# A helical minibinder against a cichlid ice-structuring protein

The target was an ice-structuring protein from Pseudocrenilabrinae, or possibly one domain of it.

Target sequence: PKCLWIKIYLLCIYNLFLLQLGKSVIAKVTITKGTVLSLDMFAVKVGEPKGIPPENMQNLVGKKIKVDVEEDDSILADMIE

The binder had 79 residues and four helices.

Starting design: GPEEEELAIGEKKERKNLAAIEKDDPEAVKAIQLEMADELNLSDSDKKRMKSNIQSASPQTVFNMIAPIVLTVAAAMNQ

The two are predicted to dock like this:
């Protein structure tokens, strides 16, 4: 009973902190310098390096990327004008 | 063994989290998760990833993610 609930708690913690919080905004396609960003260019995946959190993904729409970004690269805050 | 040690850590942190949540203290909640990451029997790489993920999130984000779990578990264990 208590053992089971603590195991569930620990599994949830692992999922939250290793998986869910590890997710970043990723380029779904290659994005060239100067492109105005839109949602169809993004995926949410575990990324390395850790990039912009998915909760901030909408903030990127309409902003311009100032460097080339390859497909499957993390979108980083310093890449945005 | 290692499973029993993790369960003891989990139980202690669940209680600390519950107290911090009841005080509406996101900074305390985030600090507790960072402590837990150091105490769990994780590989060095998983520990580093977990701590980095927690640190990059705001205290309020960590609070919002953990509080429903902590409250649900506390309620279930009081049955």
């Amino acid at each position: 009973p208590k053992c089971l609930w603590i195991k569930i708690y620990l599994l949830c913690i692992y999922n939250l902190f290793l998986l869910q919080l590890g997710k970043s905004v990723i380029a779904k396609v290659t994005i060239t310098k100067g492109t105005v960003l839109s949602l169809d260019m993004f995926a949410v995946k575990v990324g390395e390096p850790k990039g912009i959190p998915p909760e901030n993904m909408q903030n990127l729409v309409g902003k311009k990327i100032k460097v080339d970004v390859e497909e499957d690269d993390s979108i980083l805050a310093d890449m945005i004008e | 063994g290692p499973e029993e040690e993790e369960l003891a850590i989990g139980e202690k942190k669940e209680r600390k989290n519950l107290a911090a949540i009841e005080k509406d203290d996101p900074e305390a909640v985030k600090a507790i998760q960072l402590e837990m990451a150091d105490e769990l029997n994780l590989s060095d790489s998983d520990k580093k990833r977990m701590k980095s993920n927690i640190q990059s999130a705001s205290p309020q984000t960590v609070f919002n993610m953990i509080a429903p779990i902590v409250l649900t578990v506390a309620a279930a264990m009081n049955q």

The site lay along the target's largely hydrophobic N-terminal helix, which presented W5, I6, Y9, I13, Y14, L16, F17, L18 and L21, with K2 and K7 adding positive charge at one end. Every structure and binding effect described here was computed rather than measured.

## The middle of the target helix

The first variant combined E6->S, E14->L, M36->I and I69->L, and was predicted to perform far worse than the starting design. Binder E6 had hydrogen-bonded to target Y14, while E14 lay against Y9, M36 against Y9 and I13, and I69 against C12 and L16. The variant could not be placed reliably, so its contacts were unknown and no one substitution could be blamed.

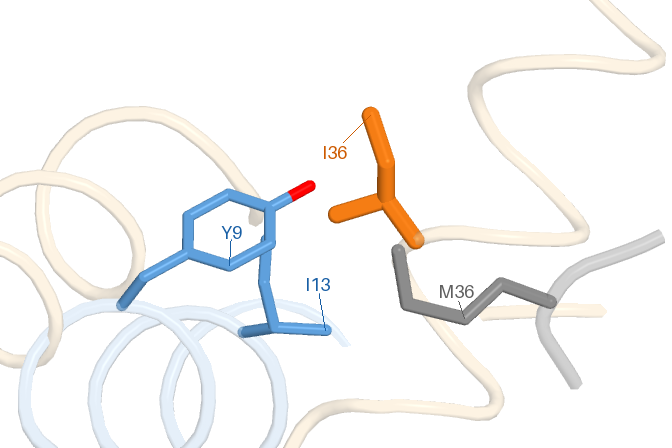
M36->I is overlaid on the earlier pose, with the old side chain gray, the new one orange, and target Y9 and I13 blue. Throughout, dashed lines are the polar contacts of just the one model drawn; some don't hold up in repeat predictions, and the text doesn't count them.

Computationally, the binder carrying E14->G, N17->D, Q33->L and S56->K bound much less favorably than the start, still the current lead. Binder E14 and N17 had met target Y9 through packing and a hydrogen bond, Q33 had rested on F17, and S56 had grazed K50. No dependable pose emerged. Glycine and aspartate are both poor helix formers and may have unsettled helix 1.

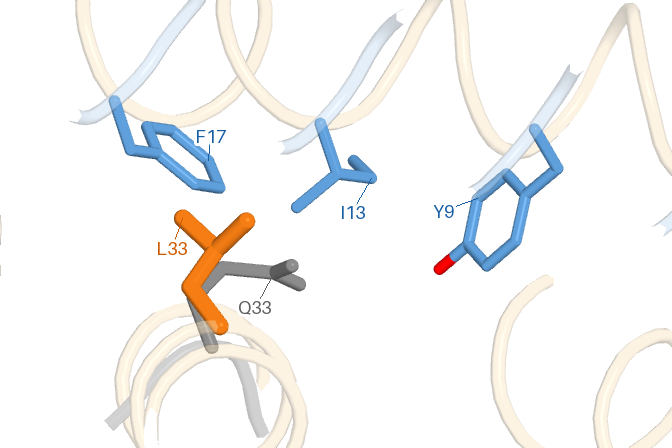
Q33->L is shown on the earlier pose beside target Y9, I13 and F17.

With E11->L, Q33->R and M65->Q engineered in, the binder was modelled as a far looser partner. The original side chains had covered target I6, F17 and the L16/L21 pair, respectively. Glutamine may be a poorer match than methionine for two leucines, but the complex was too uncertain to show it.

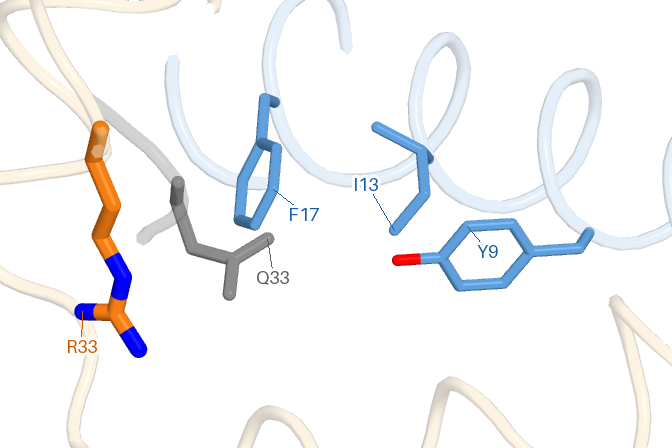
Q33->R is laid onto the earlier pose near target Y9, I13 and F17.

Together, E6->I, D46->G, I54->F and A76->P sharply reduced predicted affinity. Binder E6 had bonded to target Y14, D46 had brushed L18, I54 had contacted F17, and A76 had sat against W5. No clear binding mode remained, perhaps because glycine and proline disturbed helices 3 and 4.

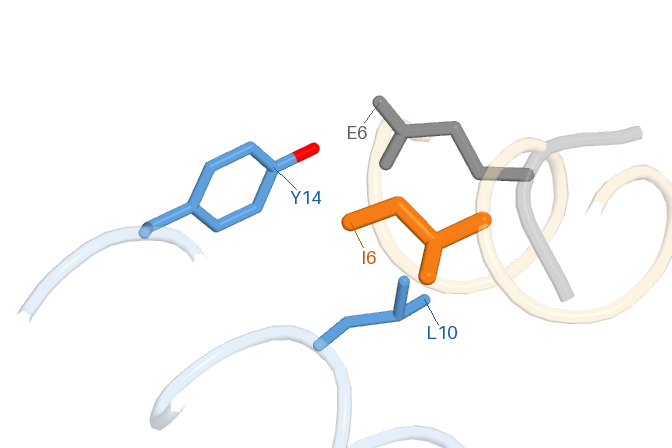
E6->I appears on the earlier pose with target L10 and Y14.

## Around target L21

For A57->R alone, the computed call was binding far down. Binder A57, in the loop after helix 3, had leaned on target L21. The arginine variant had no trustworthy placement, so contacts could not explain the loss.

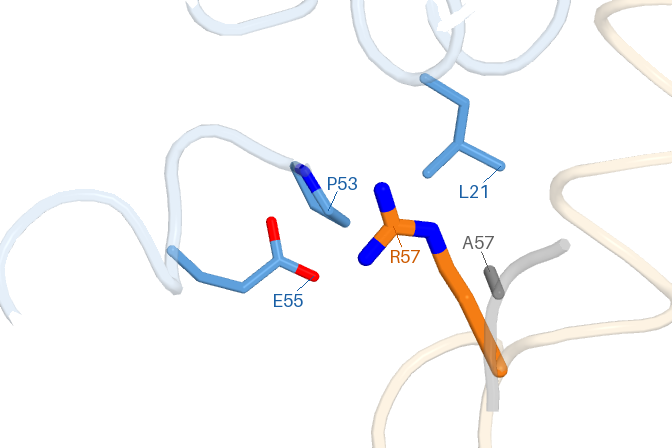
A57->R is superimposed on the earlier pose near target L21, P53 and E55.

The variant with K13->H, A57->R and F63->M was a keeper, predicted to bind far better, and became the current lead. Binder R57 kept the packing against target L21, hydrogen-bonded to its backbone, lay against P54 and formed a salt bridge with E55. Arginine plausibly suited this junction because it has a greasy stem and a charged tip. Binder H13 hydrogen-bonded to target Y9, which lysine had only grazed, and N53 gained a bond to target K50. Position 63 made no stable contact before or after. Since arginine alone had lost, K13->H, F63->M or both were evidently needed.

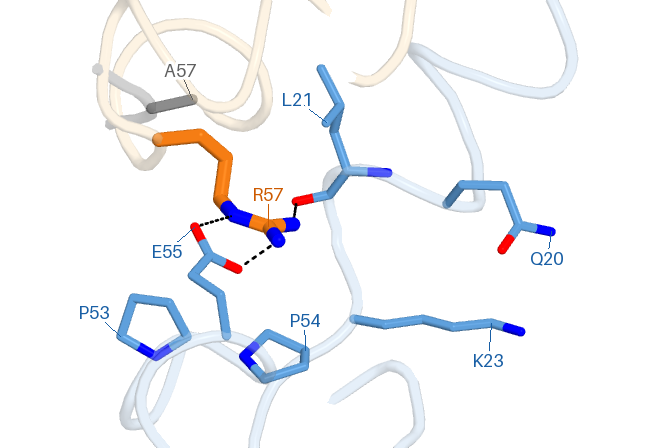
A57->R is shown among target Q20, L21, K23, P53, P54 and E55.

## Helix 1 and the target's N-terminal end

The form with L7->E, N41->D and I66->E was predicted to perform far worse than the current lead. Binder L7 had contacted target C3, I6 and K7, I66 had sat against I13 and L16, and loop residue N41 had no lasting contact. The pose became uncertain, and a carboxylate facing I13 and L16 was one plausible cause.

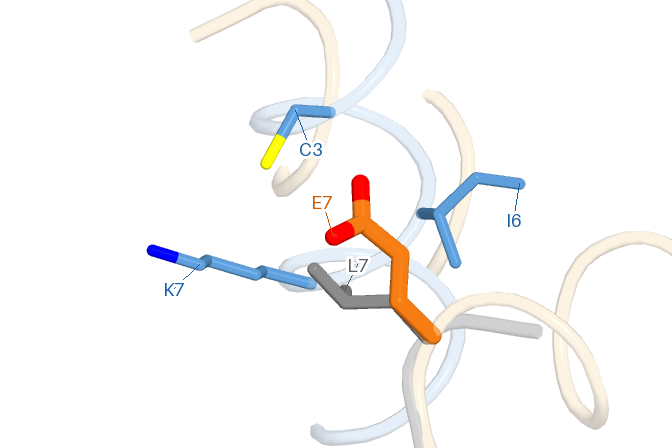
L7->E is overlaid on the earlier pose beside target C3, I6 and K7.

In the calculations, the binder carrying E3->Y, G10->F, T61->Y and V70->W bound much less favorably. Binder E3 had formed a salt bridge with target K7, and T61 a hydrogen bond with E55, while G10 and V70 both skimmed Y9. Four new aromatic side chains may have crowded the interface, though no reliable pose was available to confirm that.

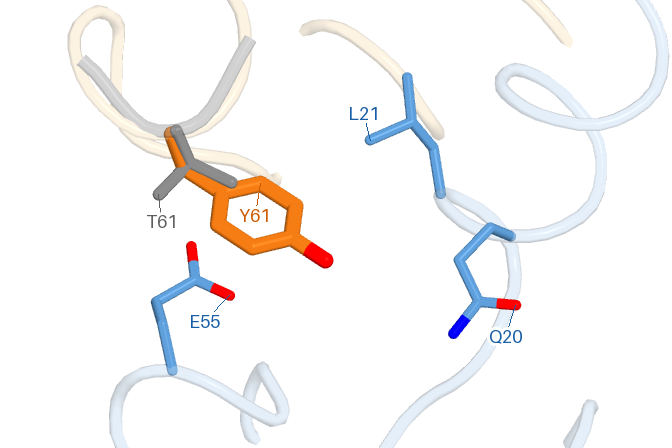
T61->Y is shown with target Q20, L21 and E55.

Introducing L7->N, S52->Y and I54->Q gave the target what was predicted to be a much looser partner. Binder N7 only brushed target C3, I6 and K7, where leucine had packed. In helix 3, Y52 touched target K50 more fully than serine had, while Q54 stayed against F17. Trading two hydrophobic side chains for amides probably outweighed the added contact.

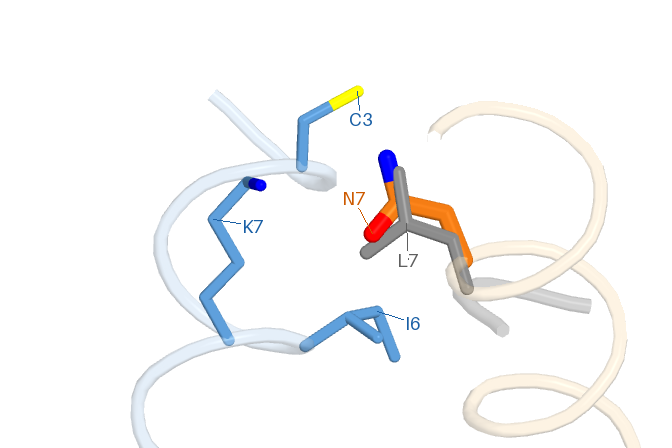
L7->N is shown facing target C3, I6 and K7.

The substitutions L7->E, G10->V, E14->H and L40->I enhanced predicted affinity, and all were carried into the current lead. Binder V10 filled space against target I6, Y9 and L10 that glycine had hardly reached. E7 retained only target I6, H14 stayed on Y9, and loop residue I40 stayed on Y14, although binder E6 lost its bond to that tyrosine. Valine's packing was an attractive explanation, but it was not tested alone. Glutamate at position 7 was clearly tolerable in this company.

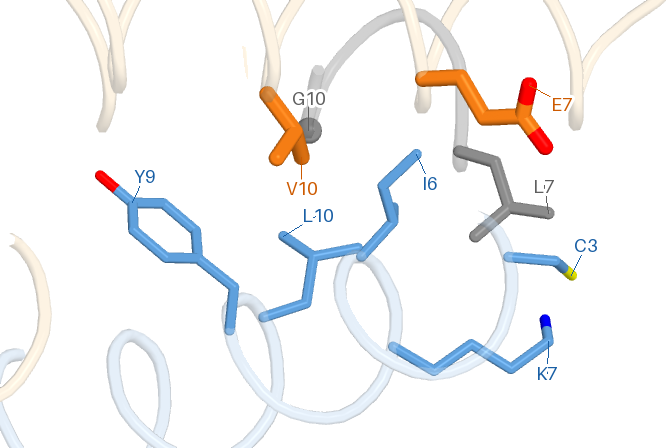
L7->E and G10->V are shown with target C3, I6, K7, Y9 and L10.

## Helices 3 and 4 and their connecting loop

The form with E3->N, M50->L, S52->R and R57->P performed far worse than the current lead in the prediction. The binder adopted a different pose. P57 lost all of arginine's interactions and merely grazed target E48, while position 50 moved from target Y14, F17 and L18 to F17, Q20 and L21. Positions 3 and 52 lost their faint contacts. Proline, which donates no hydrogen bonds, may have released the loop.

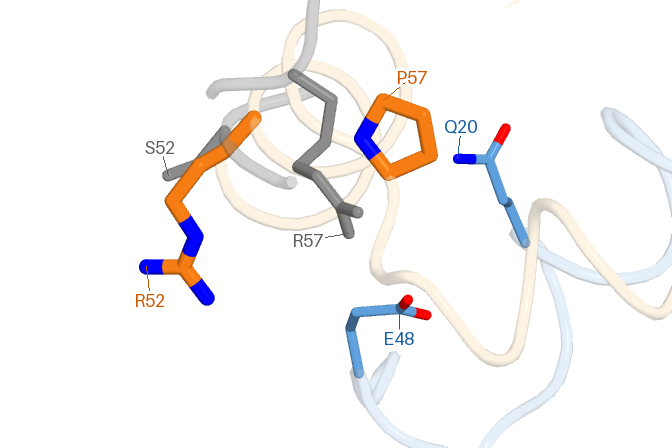
R57->P and S52->R appear near target Q20 and E48, with the old binder laid onto the new pose.

Computationally, the binder carrying only I66->E bound much less favorably. This helix 4 isoleucine had nestled against target I13 and L16, and the glutamate variant found no convincing pose. The likely cost was burying a charge against hydrocarbon, which could also account for the earlier loss involving I66->E.

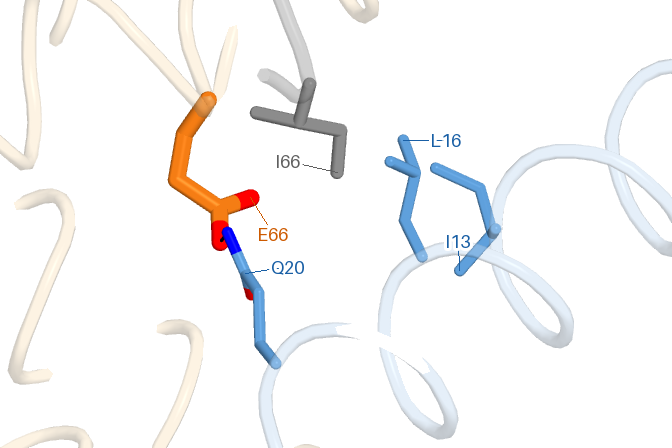
I66->E is shown beside target I13, L16 and Q20.

With E3->Y, M36->W, M50->V and R57->W built in, the binder was expected to be a far looser partner. Binder E3 had scarcely reached target K7, but both methionines had contacted F17, and R57 had paired with E55. The new placement was unresolved. Tryptophan cannot make that salt bridge, and neither methionine replacement would be likely to mold as readily around F17.

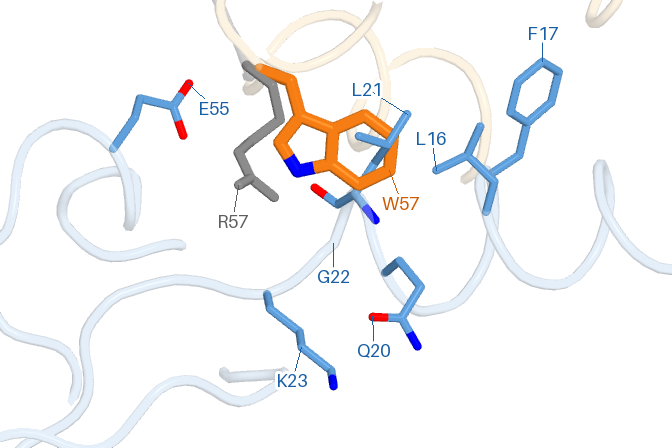
R57->W is set on the earlier pose near target L16, F17, Q20, L21 and E55.

For L42->Y, S56->R, I69->D and V70->A, predicted binding was steeply down. Binder L42 had rested on target Y14, S56 on K50, and I69 on Y9 and C12, with V70 just reaching Y9. No credible complex resulted. Aspartate on the hydrophobic face of helix 4 was a reasonable suspect.

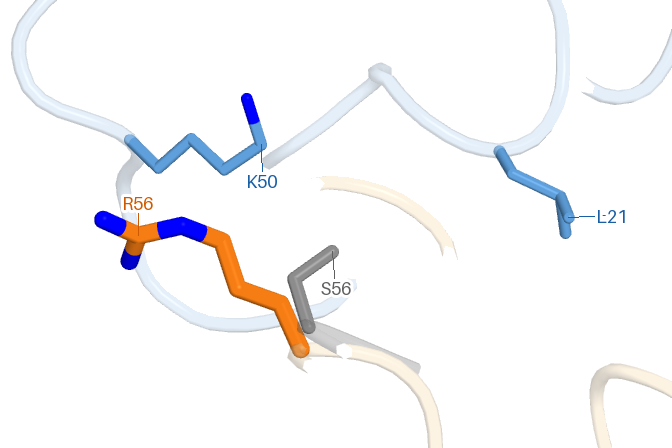
S56->R is overlaid on the earlier pose with target L21 and K50.

Engineering in A74->G made a tighter partner in the model, and this variant became the current lead. Alanine had made no lasting contact, and glycine only grazed target Y9. Nearby, binder I69 gained target L16, V73 gained I8 and M77 regained K2, while I66 lost I13. Removing the methyl group may have let helix 4 settle differently, an indirect benefit.

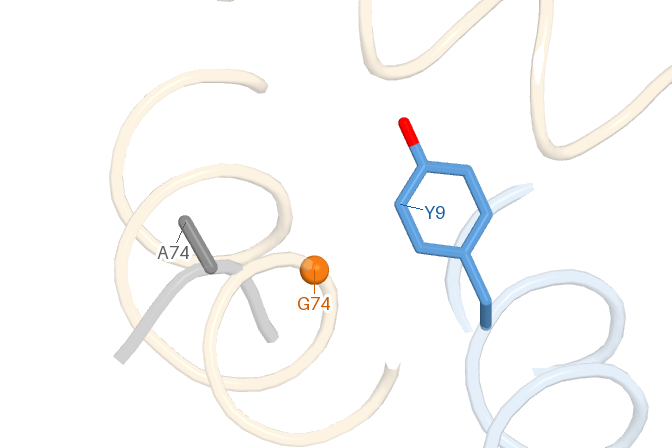
A74->G is shown near target Y9.

The I69->E substitution greatly reduced predicted affinity. Isoleucine had spanned target Y9, C12, I13 and L16, whereas glutamate kept only L16. Binder H13 also lost its packing on target Y9 and I13. As at position 66, a carboxylate seemed ill suited to this nonpolar surface.

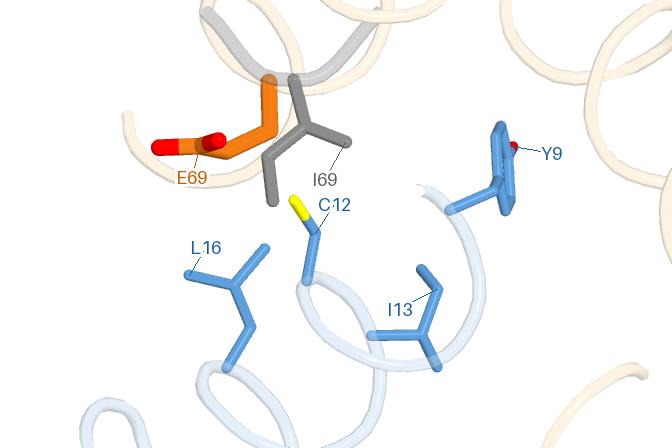
I69->E is shown with target Y9, C12, I13 and L16.

## Across the site, from target Y9 to E55

For E7->L, H14->L, R57->Y and A67->K, the computed call was binding far down. The pose shifted, and binder Y57 lay on target F17, giving up arginine's backbone bonds and its salt bridge to E55. L7 contacted target I6 and K7 but lost glutamate's salt bridge to K2. L14 remained on target Y9, and position 67 still had no stable contact. The missing polar interactions may have been holding the binder in register.

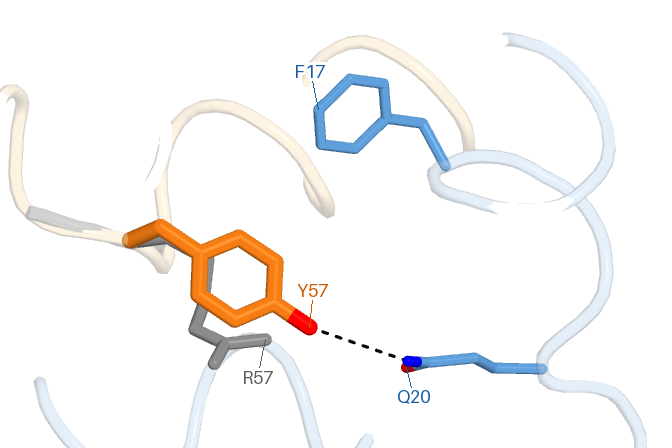
R57->Y appears with target F17 and Q20, with the old binder laid onto the new pose.

The variant with D24->N, I66->E and I69->E was one to drop, with far worse predicted binding. Binder D24 had sat in a loop without a stable contact, while the isoleucines had together covered target Y9, C12, I13 and L16. It could not be placed with confidence, consistent with the harm each glutamate had done alone.

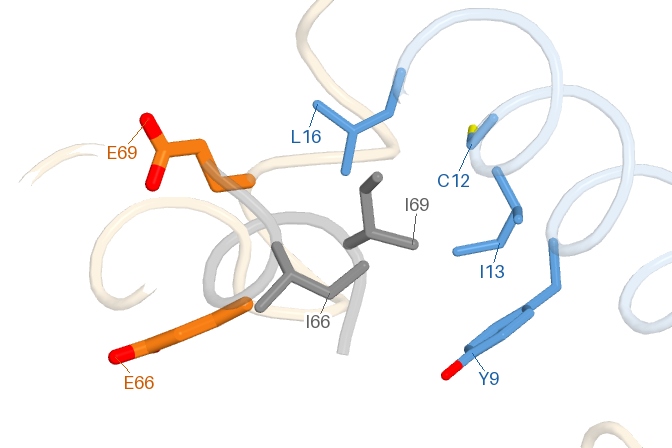
I69->E and I66->E are shown on the earlier pose against target Y9, C12, I13 and L16.

The form with E3->D, H13->R and R57->S was predicted to perform far worse than the current lead. Binder R13 lost histidine's hydrogen bond to target Y9 and its packing on Y9 and I13. S57 kept only a packing contact with target L21, and D3 no longer grazed K7. The losses at 13 and 57 probably mattered most, though their shares could not be separated.

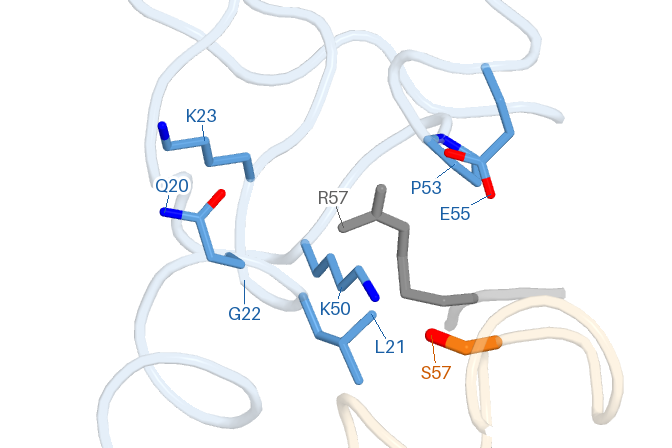
R57->S is shown among target Q20, L21, G22, K23, K50, P53 and E55.

## What the target wants from a binder

The best design was the A74->G variant, which also carried L7->E, G10->V, K13->H, E14->H, L40->I, A57->R and F63->M. It was predicted to bind far better than the start, with a confidently modelled interface.

Final design: GPEEEEEAIVEKHHRKNLAAIEKDDPEAVKAIQLEMADEINLSDSDKKRMKSNIQSRSPQTVMNMIAPIVLTVGAAMNQ

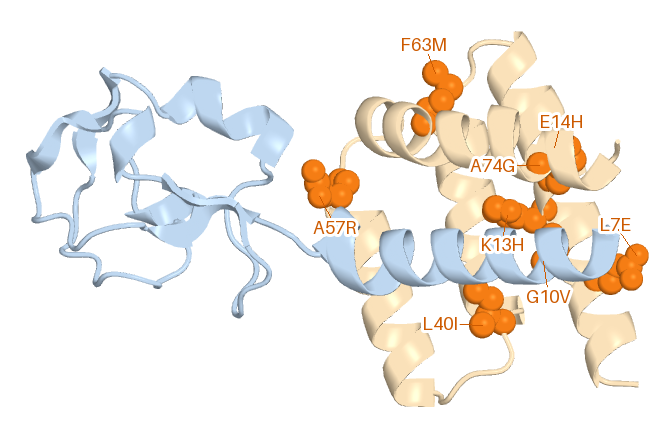
The whole final complex is shown with the target pale blue, the binder pale orange, and side chains that differ from the start as orange spheres.

The predictions favored hydrophobic cover along the target helix. The clearest evidence was for binder I66 and I69, around target C12, I13 and L16, where glutamate at either position was very costly. Binder M36, I40, L42, M50 and I54 covered the patch around target Y14 and F17, though none was tested alone. On helix 1, the favored combination included a compact valine at 10, a histidine at 13 bonding to target Y9, and glutamates at 6, 7 and 11 pairing with target K7 and K2.

At the other end, the predictions favored arginine at binder position 57, reaching target E55 and the backbone of Q20 and L21, supported by hydrogen bonds from binder N53, S58 and T61. That arginine succeeded only alongside H13 and M63, and every combination that later replaced it fared far worse. The models argued against acidic residues on the contact face of helix 4 and, less cleanly, against combinations that introduced proline or large aromatic side chains at the interface.